Designing a nanobody against a WYL domain-containing protein

The target is a WYL domain-containing protein from Acidobacteriota: MENFRQFEAGPDPFGRTWKVYFKWLQTAISLRHSDTVDVKFELRDDGTRMEKTIAMPHVDLLELSRKAGRPLTDAWCSRLAASHLKHLIETAEDLEKDLVTVSPEDLARYDAQFEEALHSARSH

The starting binder is this nanobody: QLQLVESGGGLVQAGGSMRLSCAASRNIINYEAGWHRQAPGKQRELVAKIYGSDTSYADSVKGRFTISRDNTKNTVYLQMNSLKVEDTAVYYCAARQSRGIGIYWGQGTQVTVSS

Predicted starting complex, target first:
């Protein structure tokens, strides 16, 4: 996903499409869990507004950055988070949660999908 | 928290009929409710949904399946007629508040249609 700042997600399992807006990214530290990069989005559908936070453990981002040769940037982290939120909406996984933590396997999968899309676009 | 429990699945001959039930743990009048199914090796798909008096069906089941609800019993039904082998799947009940995003899922019930 190239444009993490505004995108559509859906249809979800009931056929609804959500407009998604990036709000912020921040590093979060808590007494209860590891250091994470958190990305907040606003979701809108026909007068309904709500927020979701996607949390990515900093250690997992560093490991993927090193293995895939990616600079660890806010934009790269935000694209990973946006990809996960799109997946959650379309599959209806974990949608009852206000904060969702992404697995390292999912992070790697989203990064690989981004590279594939870039390759396809360059191949025209 | 809303709990959904499916019942009524099993083995049925092609051409036969079966009725699935989904019991909700509380009143769901303000919920959109639906049935989804997942065949082996395939993605879960919406089969039918109901909100108020409005119903919608997947093209593959139109004319054969009917969704209904009884709000006094907090129960959603799927009447399946003229069953085909390709209807074989795990069937899941789902519900969502009309203004929410989160979906509550049942555990699923197996429907097997034999030729």
């Amino acid at each position: 996903m190239e444009n993490f700042r505004q995108f559509e997600a859906g249809p979800d399992p009931f056929g609804r499409t959500w407009k998604v807006y990036f709000k912020w990214l921040q590093t979060a530290i808590s007494l209860r869990h590891s250091d994470t990069v958190d990305v907040k989005f606003e979701l809108r559908d026909d007068g309904t507004r709500m927020e979701k936070t996607i949390a990515m453990p900093h250690v997992d981002l560093l490991e993927l950055s090193r293995k895939a040769g990616r600079p660890l940037t806010d934009a790269w982290c935000s694209r990973l988070a946006a990809s996960h939120l799109k997946h959650l909406i379309e599959t209806a996984e974990d949608l009852e949660k206000d904060l969702v933590t992404v697995s390292p396997e999912d992070l790697a999968r989203y990064d690989a999908q981004f590279e594939e899309a870039l390759h396809s676009a360059r191949s025209h | 928290q809303l709990q959904l429990v499916e019942s009524g699945g099993g083995l049925v001959q092609a051409g036969g009929s079966m009725r699935l039930s989904c019991a909700a743990s509380r009143n769901i009048i303000n919920y959109e409710a639906g049935w989804h199914r997942q065949a082996p090796g395939k993605q879960r798909e919406l089969v039918a949904k109901i909100y108020g008096s409005d119903t919608s069906y997947a093209d593959s089941v139109k004319g054969r399946f009917t969704i209904s609800r009884d709000n006094t019993k907090n129960t959603v039904y799927l009447q399946m007629n003229s069953l085909k082998v390709e209807d074989t799947a795990v069937y899941y009940c789902a519900a969502r508040q009309s203004r929410g995003i989160g979906i509550y899922w049942g555990q699923g019930t197996q429907v097997t249609v034999s030729s």

The site centres on a target loop carrying Asp12, Pro13, Phe14 and Arg16, next to a nonpolar patch that includes Trp18, Met50, Ala92 and Leu95. The binder meets it with framework residues and its three variable loops, CDR1 to CDR3. Numbering runs sequentially along each chain, without an antibody scheme.

All structures and outcomes here are computed predictions rather than measurements. Each variant is compared with the current lead, initially the starting nanobody.

Problem: What happens when we change arginine 96 to tyrosine in the binder's CDR3?

Solution: The modelled interface deteriorates. Arg96 forms a salt bridge with target Asp12 and lies against Phe14 and the similarly charged Arg16. With Tyr96 the binder has no reliable placement, perhaps because a rigid ring fits poorly among these residues.

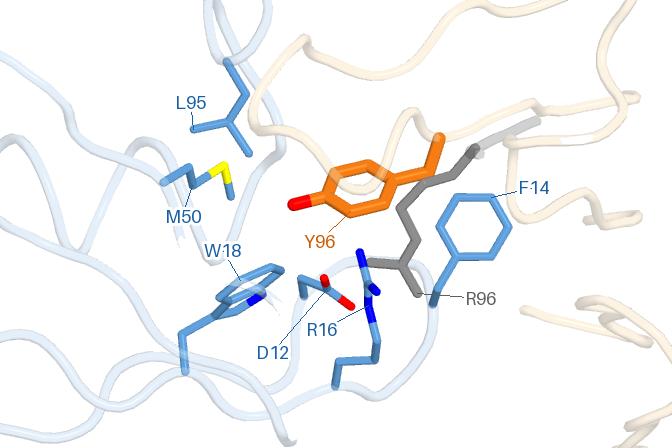
Arginine 96 to tyrosine, with the old side chain gray, the new one orange and target residues, including Asp12, Phe14 and Arg16, blue. Only one of the repeated predictions is pictured each time, with dashes for its possible hydrogen bonds; the text counts only contacts that most of the models share.

Problem: In CDR1, what comes of changing isoleucine 29 to valine?

Solution: The modelled interface is essentially unchanged, and Ile29 stays. Neither residue keeps a consistent contact with the target, so trimming one carbon probably matters little.

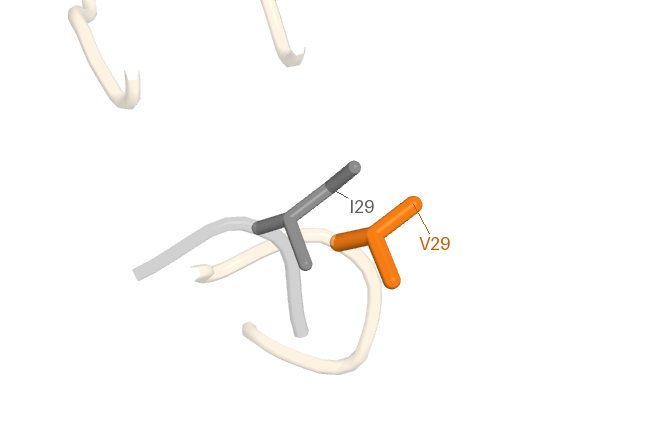
Isoleucine 29 to valine, with no target residue close enough to draw.

Problem: How does the binder fare with arginine 96 to phenylalanine?

Solution: Its modelled interface deteriorates, leaving no dependable pose. Phenylalanine offers target Asp12 no polar partner in place of arginine, and its resemblance to tyrosine suggests that aromatic bulk is unwelcome here.

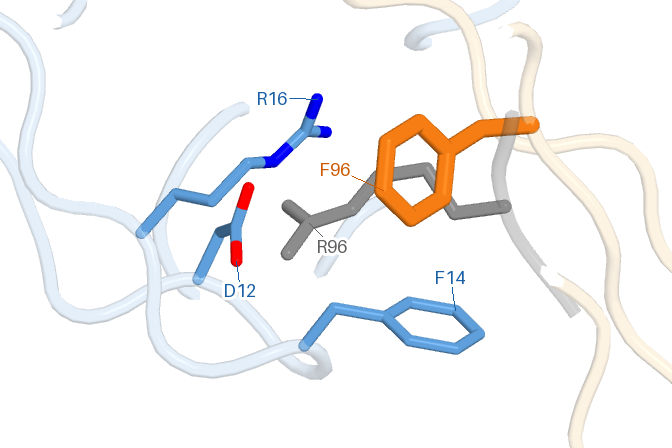
Arginine 96 to phenylalanine, beside target Asp12, Phe14 and Arg16.

Problem: And what of arginine 96 to glutamine?

Solution: The modelled interface improves, and this variant becomes the current lead. Gln96 gives up the salt bridge but hydrogen bonds to both target Asp12 and Arg16, while still resting against Phe14 and Arg16. Binder Ile101 also gains contact with target Ile89. A neutral amide can donate and accept hydrogen bonds, so it probably suits both charged neighbours while removing the repulsion between two arginines.

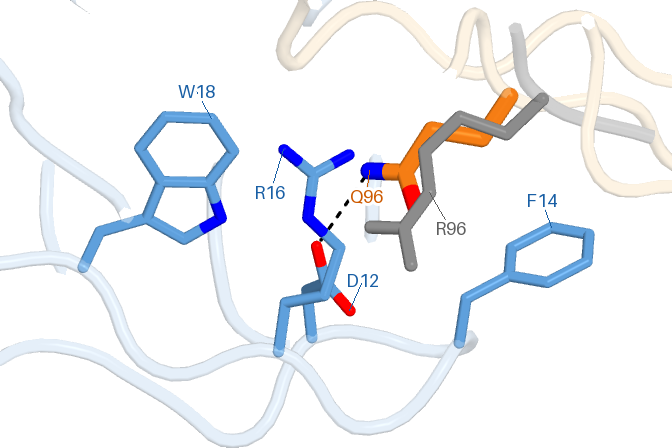
Arginine 96 to glutamine, with target Asp12, Phe14, Arg16 and Trp18.

Problem: Further along CDR3, what follows from isoleucine 103 to proline?

Solution: The modelled interface deteriorates sharply. Ile103 nestles against target Pro13, Phe14 and Ala92, whereas the proline variant cannot be placed with confidence. Proline's shorter reach and restricted backbone may both disturb that nonpolar fit.

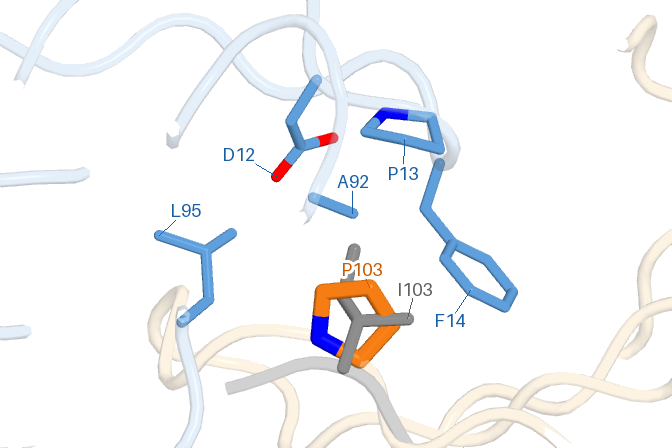
Isoleucine 103 to proline, overlaid on the earlier pose near target Pro13, Phe14 and Ala92.

Problem: Suppose we change lysine 49 to leucine in CDR2. What would you expect?

Solution: There is a large deterioration in the modelled interface, and the pose becomes uncertain. Lys49 both lies against target Phe14 and hydrogen bonds to its backbone. A leucine side chain cannot make that bond, which may explain the loss.

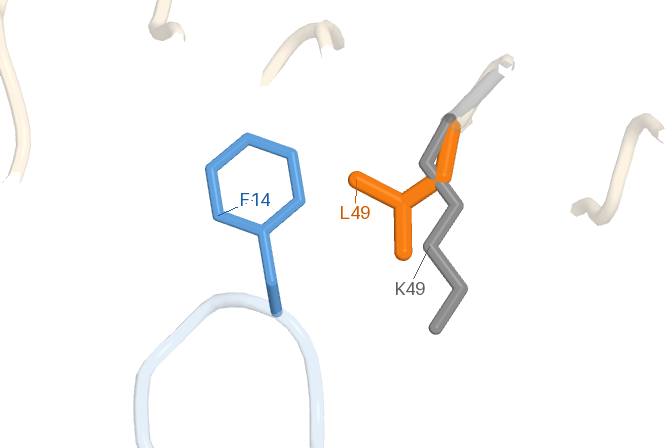
Lysine 49 to leucine, overlaid on the earlier pose beside target Phe14.

Problem: What does alanine 94 to serine do at the base of CDR3?

Solution: The modelled interface deteriorates greatly. The methyl group of Ala94 sits against target Phe14, and with serine no convincing arrangement emerges. A likely reason is the cost of burying a hydroxyl beside a nonpolar ring.

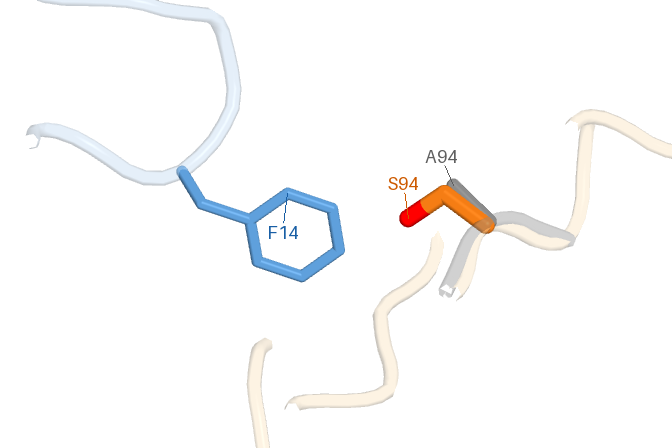
Alanine 94 to serine, laid onto the earlier pose with target Phe14.

Problem: How about tyrosine 104 to arginine, at the other end of CDR3?

Solution: Here the modelled interface deteriorates severely. Tyr104 only grazes target Glu96, yet the arginine variant has no trustworthy pose. The contacts do not explain so large an effect.

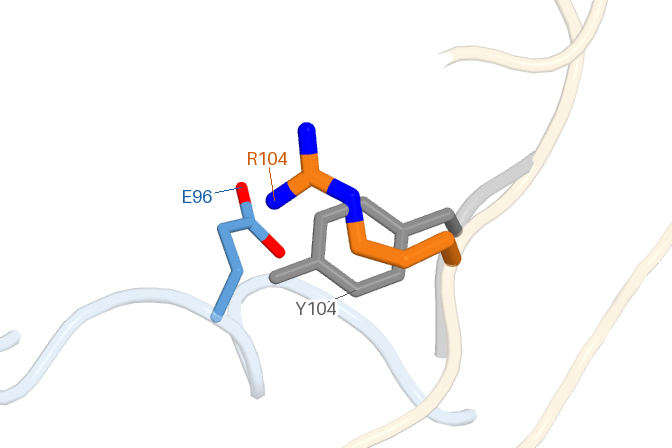
Tyrosine 104 to arginine, near target Glu96.

Problem: In CDR1, what is the effect of glycine 34 to tyrosine?

Solution: A steep deterioration of the modelled interface follows. Gly34 just brushes target Phe14, and with tyrosine the binder's position is unclear. The absence of a side chain may be what leaves room for the target's ring.

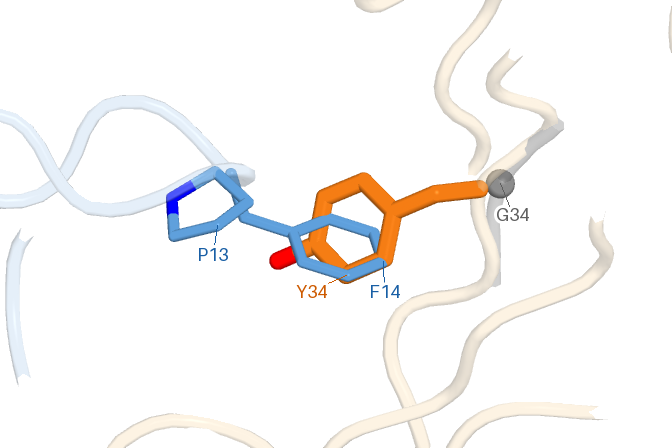
Glycine 34 to tyrosine, laid onto the earlier pose with target Pro13 and Phe14.

Problem: Nearby in CDR1, what happens with glutamate 32 to isoleucine?

Solution: This change improves the modelled interface and joins Gln96 in the current lead. Both the old and new side chains press against target Phe14. The gain plausibly comes from giving that ring a hydrocarbon neighbour in place of a charged one.

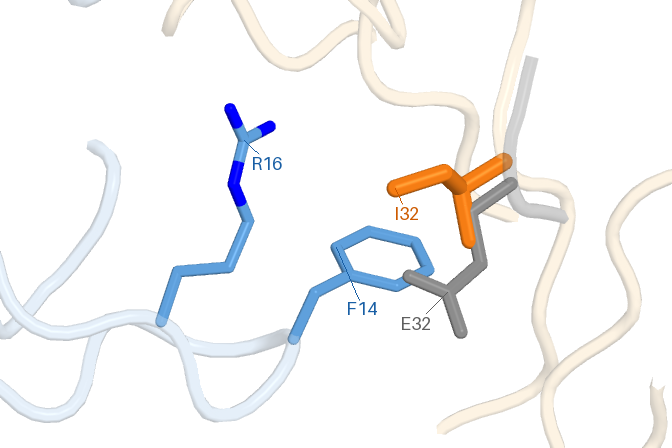
Glutamate 32 to isoleucine, with target Phe14 and Arg16.

Problem: What if we now change glycine 34 to asparagine?

Solution: The modelled interface deteriorates heavily, and glycine's faint touch on target Phe14 gives way to an uncertain pose. Asparagine is much smaller than tyrosine, which suggests that even a modest side chain crowds this spot.

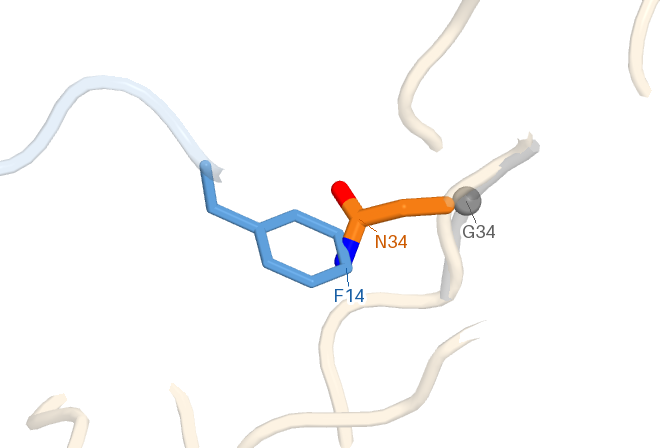
Glycine 34 to asparagine, superimposed on the earlier pose beside target Phe14.

Problem: In the middle of CDR3, how does glycine 100 to proline fare?

Solution: The modelled interface deteriorates by a wide margin. Gly100 makes a backbone hydrogen bond with target Arg16, while the proline variant finds no assured position. The loop may need a backbone shape or a close approach that glycine allows most easily.

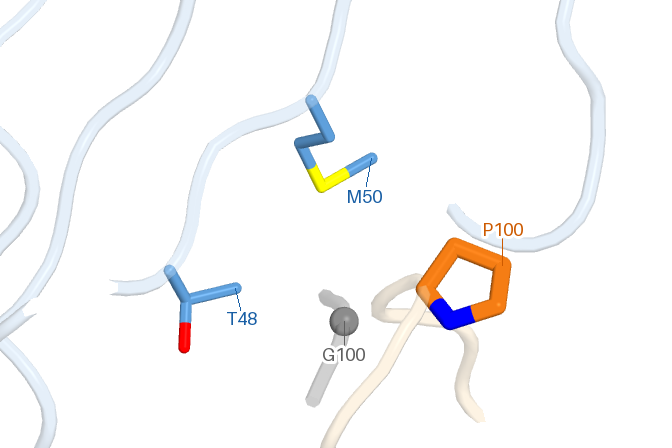
Glycine 100 to proline, near target Thr48 and Met50.

Problem: What do two CDR3 changes do together, glycine 102 to alanine and tyrosine 104 to lysine?

Solution: The modelled interface improves, and both enter the current lead. Where Gly102 scarcely reaches target Leu95 and Glu96, Ala102 settles against them. Tyr104 by now rests on Glu96, but Lys104 has no lasting target contact. Two other contacts of the previous lead also go: binder Ile103 with target Leu95, and binder Trp105 with target Ala92. The added methyl may outweigh these losses, but neither change is tested alone, so neither can take the credit.

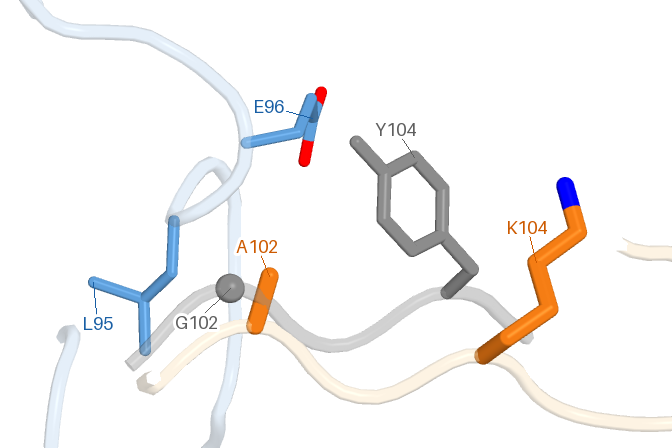
Glycine 102 to alanine and tyrosine 104 to lysine, with target Leu95 and Glu96.

Problem: Still in CDR3, what results from serine 98 to threonine?

Solution: The modelled interface holds about level, so Ser98 stays. Thr98 keeps serine's backbone hydrogen bond with target Arg16 and adds one with Thr48. An extra contact need not bring a net gain.

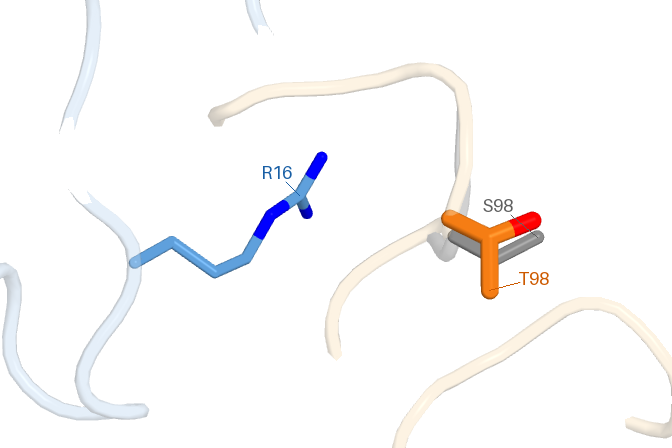
Serine 98 to threonine, beside target Arg16.

Problem: What would you predict for glycine 100 to leucine?

Solution: The modelled interface deteriorates drastically. With no credible pose, the backbone bond to target Arg16 can no longer be assigned. As with proline, limited room or backbone strain is a reasonable guess.

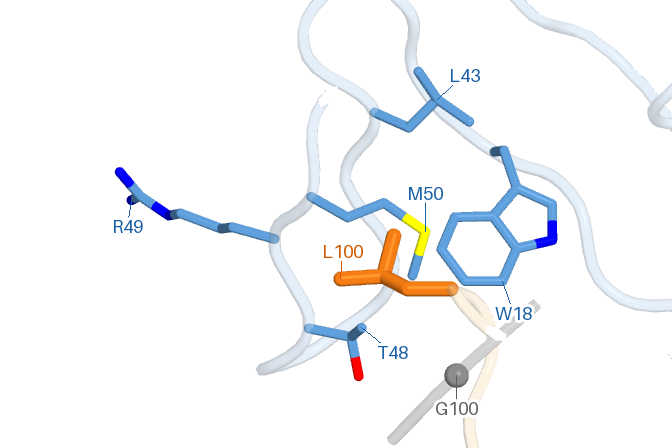
Glycine 100 to leucine, overlaid on the earlier pose near target Trp18, Leu43, Thr48 and Met50.

Problem: And how does glycine 100 to glutamine compare with the current lead?

Solution: The modelled interface deteriorates, though less than with leucine. Gln100 retains the backbone hydrogen bond with target Arg16, but binder Gln97 loses its own. The added side chain may shift the surrounding loop.

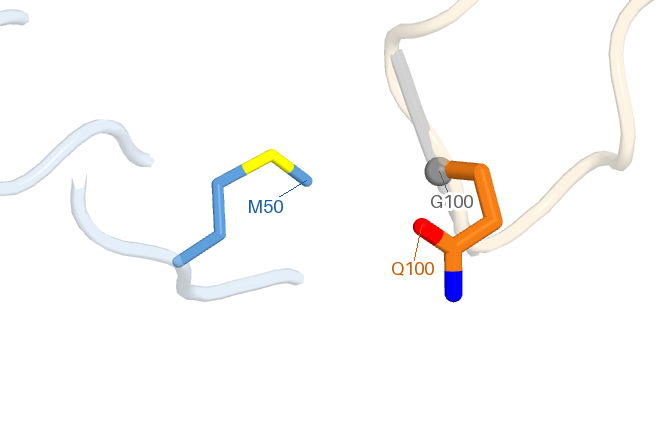
Glycine 100 to glutamine, beside target Met50.

The best design overall carries Ile32, Gln96, Ala102 and Lys104. Its modelled interface improves greatly on the starting one, although the prediction is only moderately confident.

Its sequence is: QLQLVESGGGLVQAGGSMRLSCAASRNIINYIAGWHRQAPGKQRELVAKIYGSDTSYADSVKGRFTISRDNTKNTVYLQMNSLKVEDTAVYYCAAQQSRGIAIKWGQGTQVTVSS

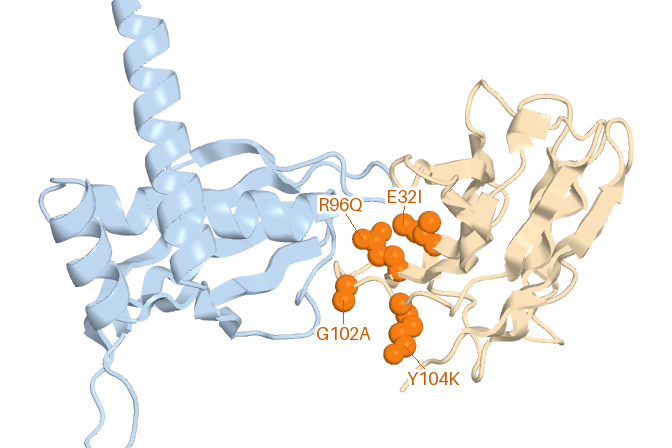
The whole final complex, with the target pale blue, the binder pale orange and side chains that differ from the start as orange spheres.

What, then, does this target want from a binder? The predictions favor a snug, largely nonpolar pocket for target Phe14, lined by binder Ile32, Leu46, Ala94 and Ile103, with Gly34 apparently leaving space. Binder His36 and Lys49 add hydrogen bonds to the backbone of target Pro13 and Phe14, and binder Trp105 rests on Pro13.

At target Asp12 and Arg16, they favor a neutral amide at binder position 96, supported by backbone bonds to Arg16 from positions 97, 98 and 100. Nonpolar side chains suit the adjoining patch, where binder Ile101 covers target Trp18, Met50, Ile89 and Leu95. Binder Ala102 reaches Leu95 too, though the evidence for it comes only in combination with Lys104.

In the binder, the predictions argue against aromatic rings at 96, serine at 94, leucine at 49, proline at 103, arginine as a lone change at 104, and replacing the glycines at 34 and 100.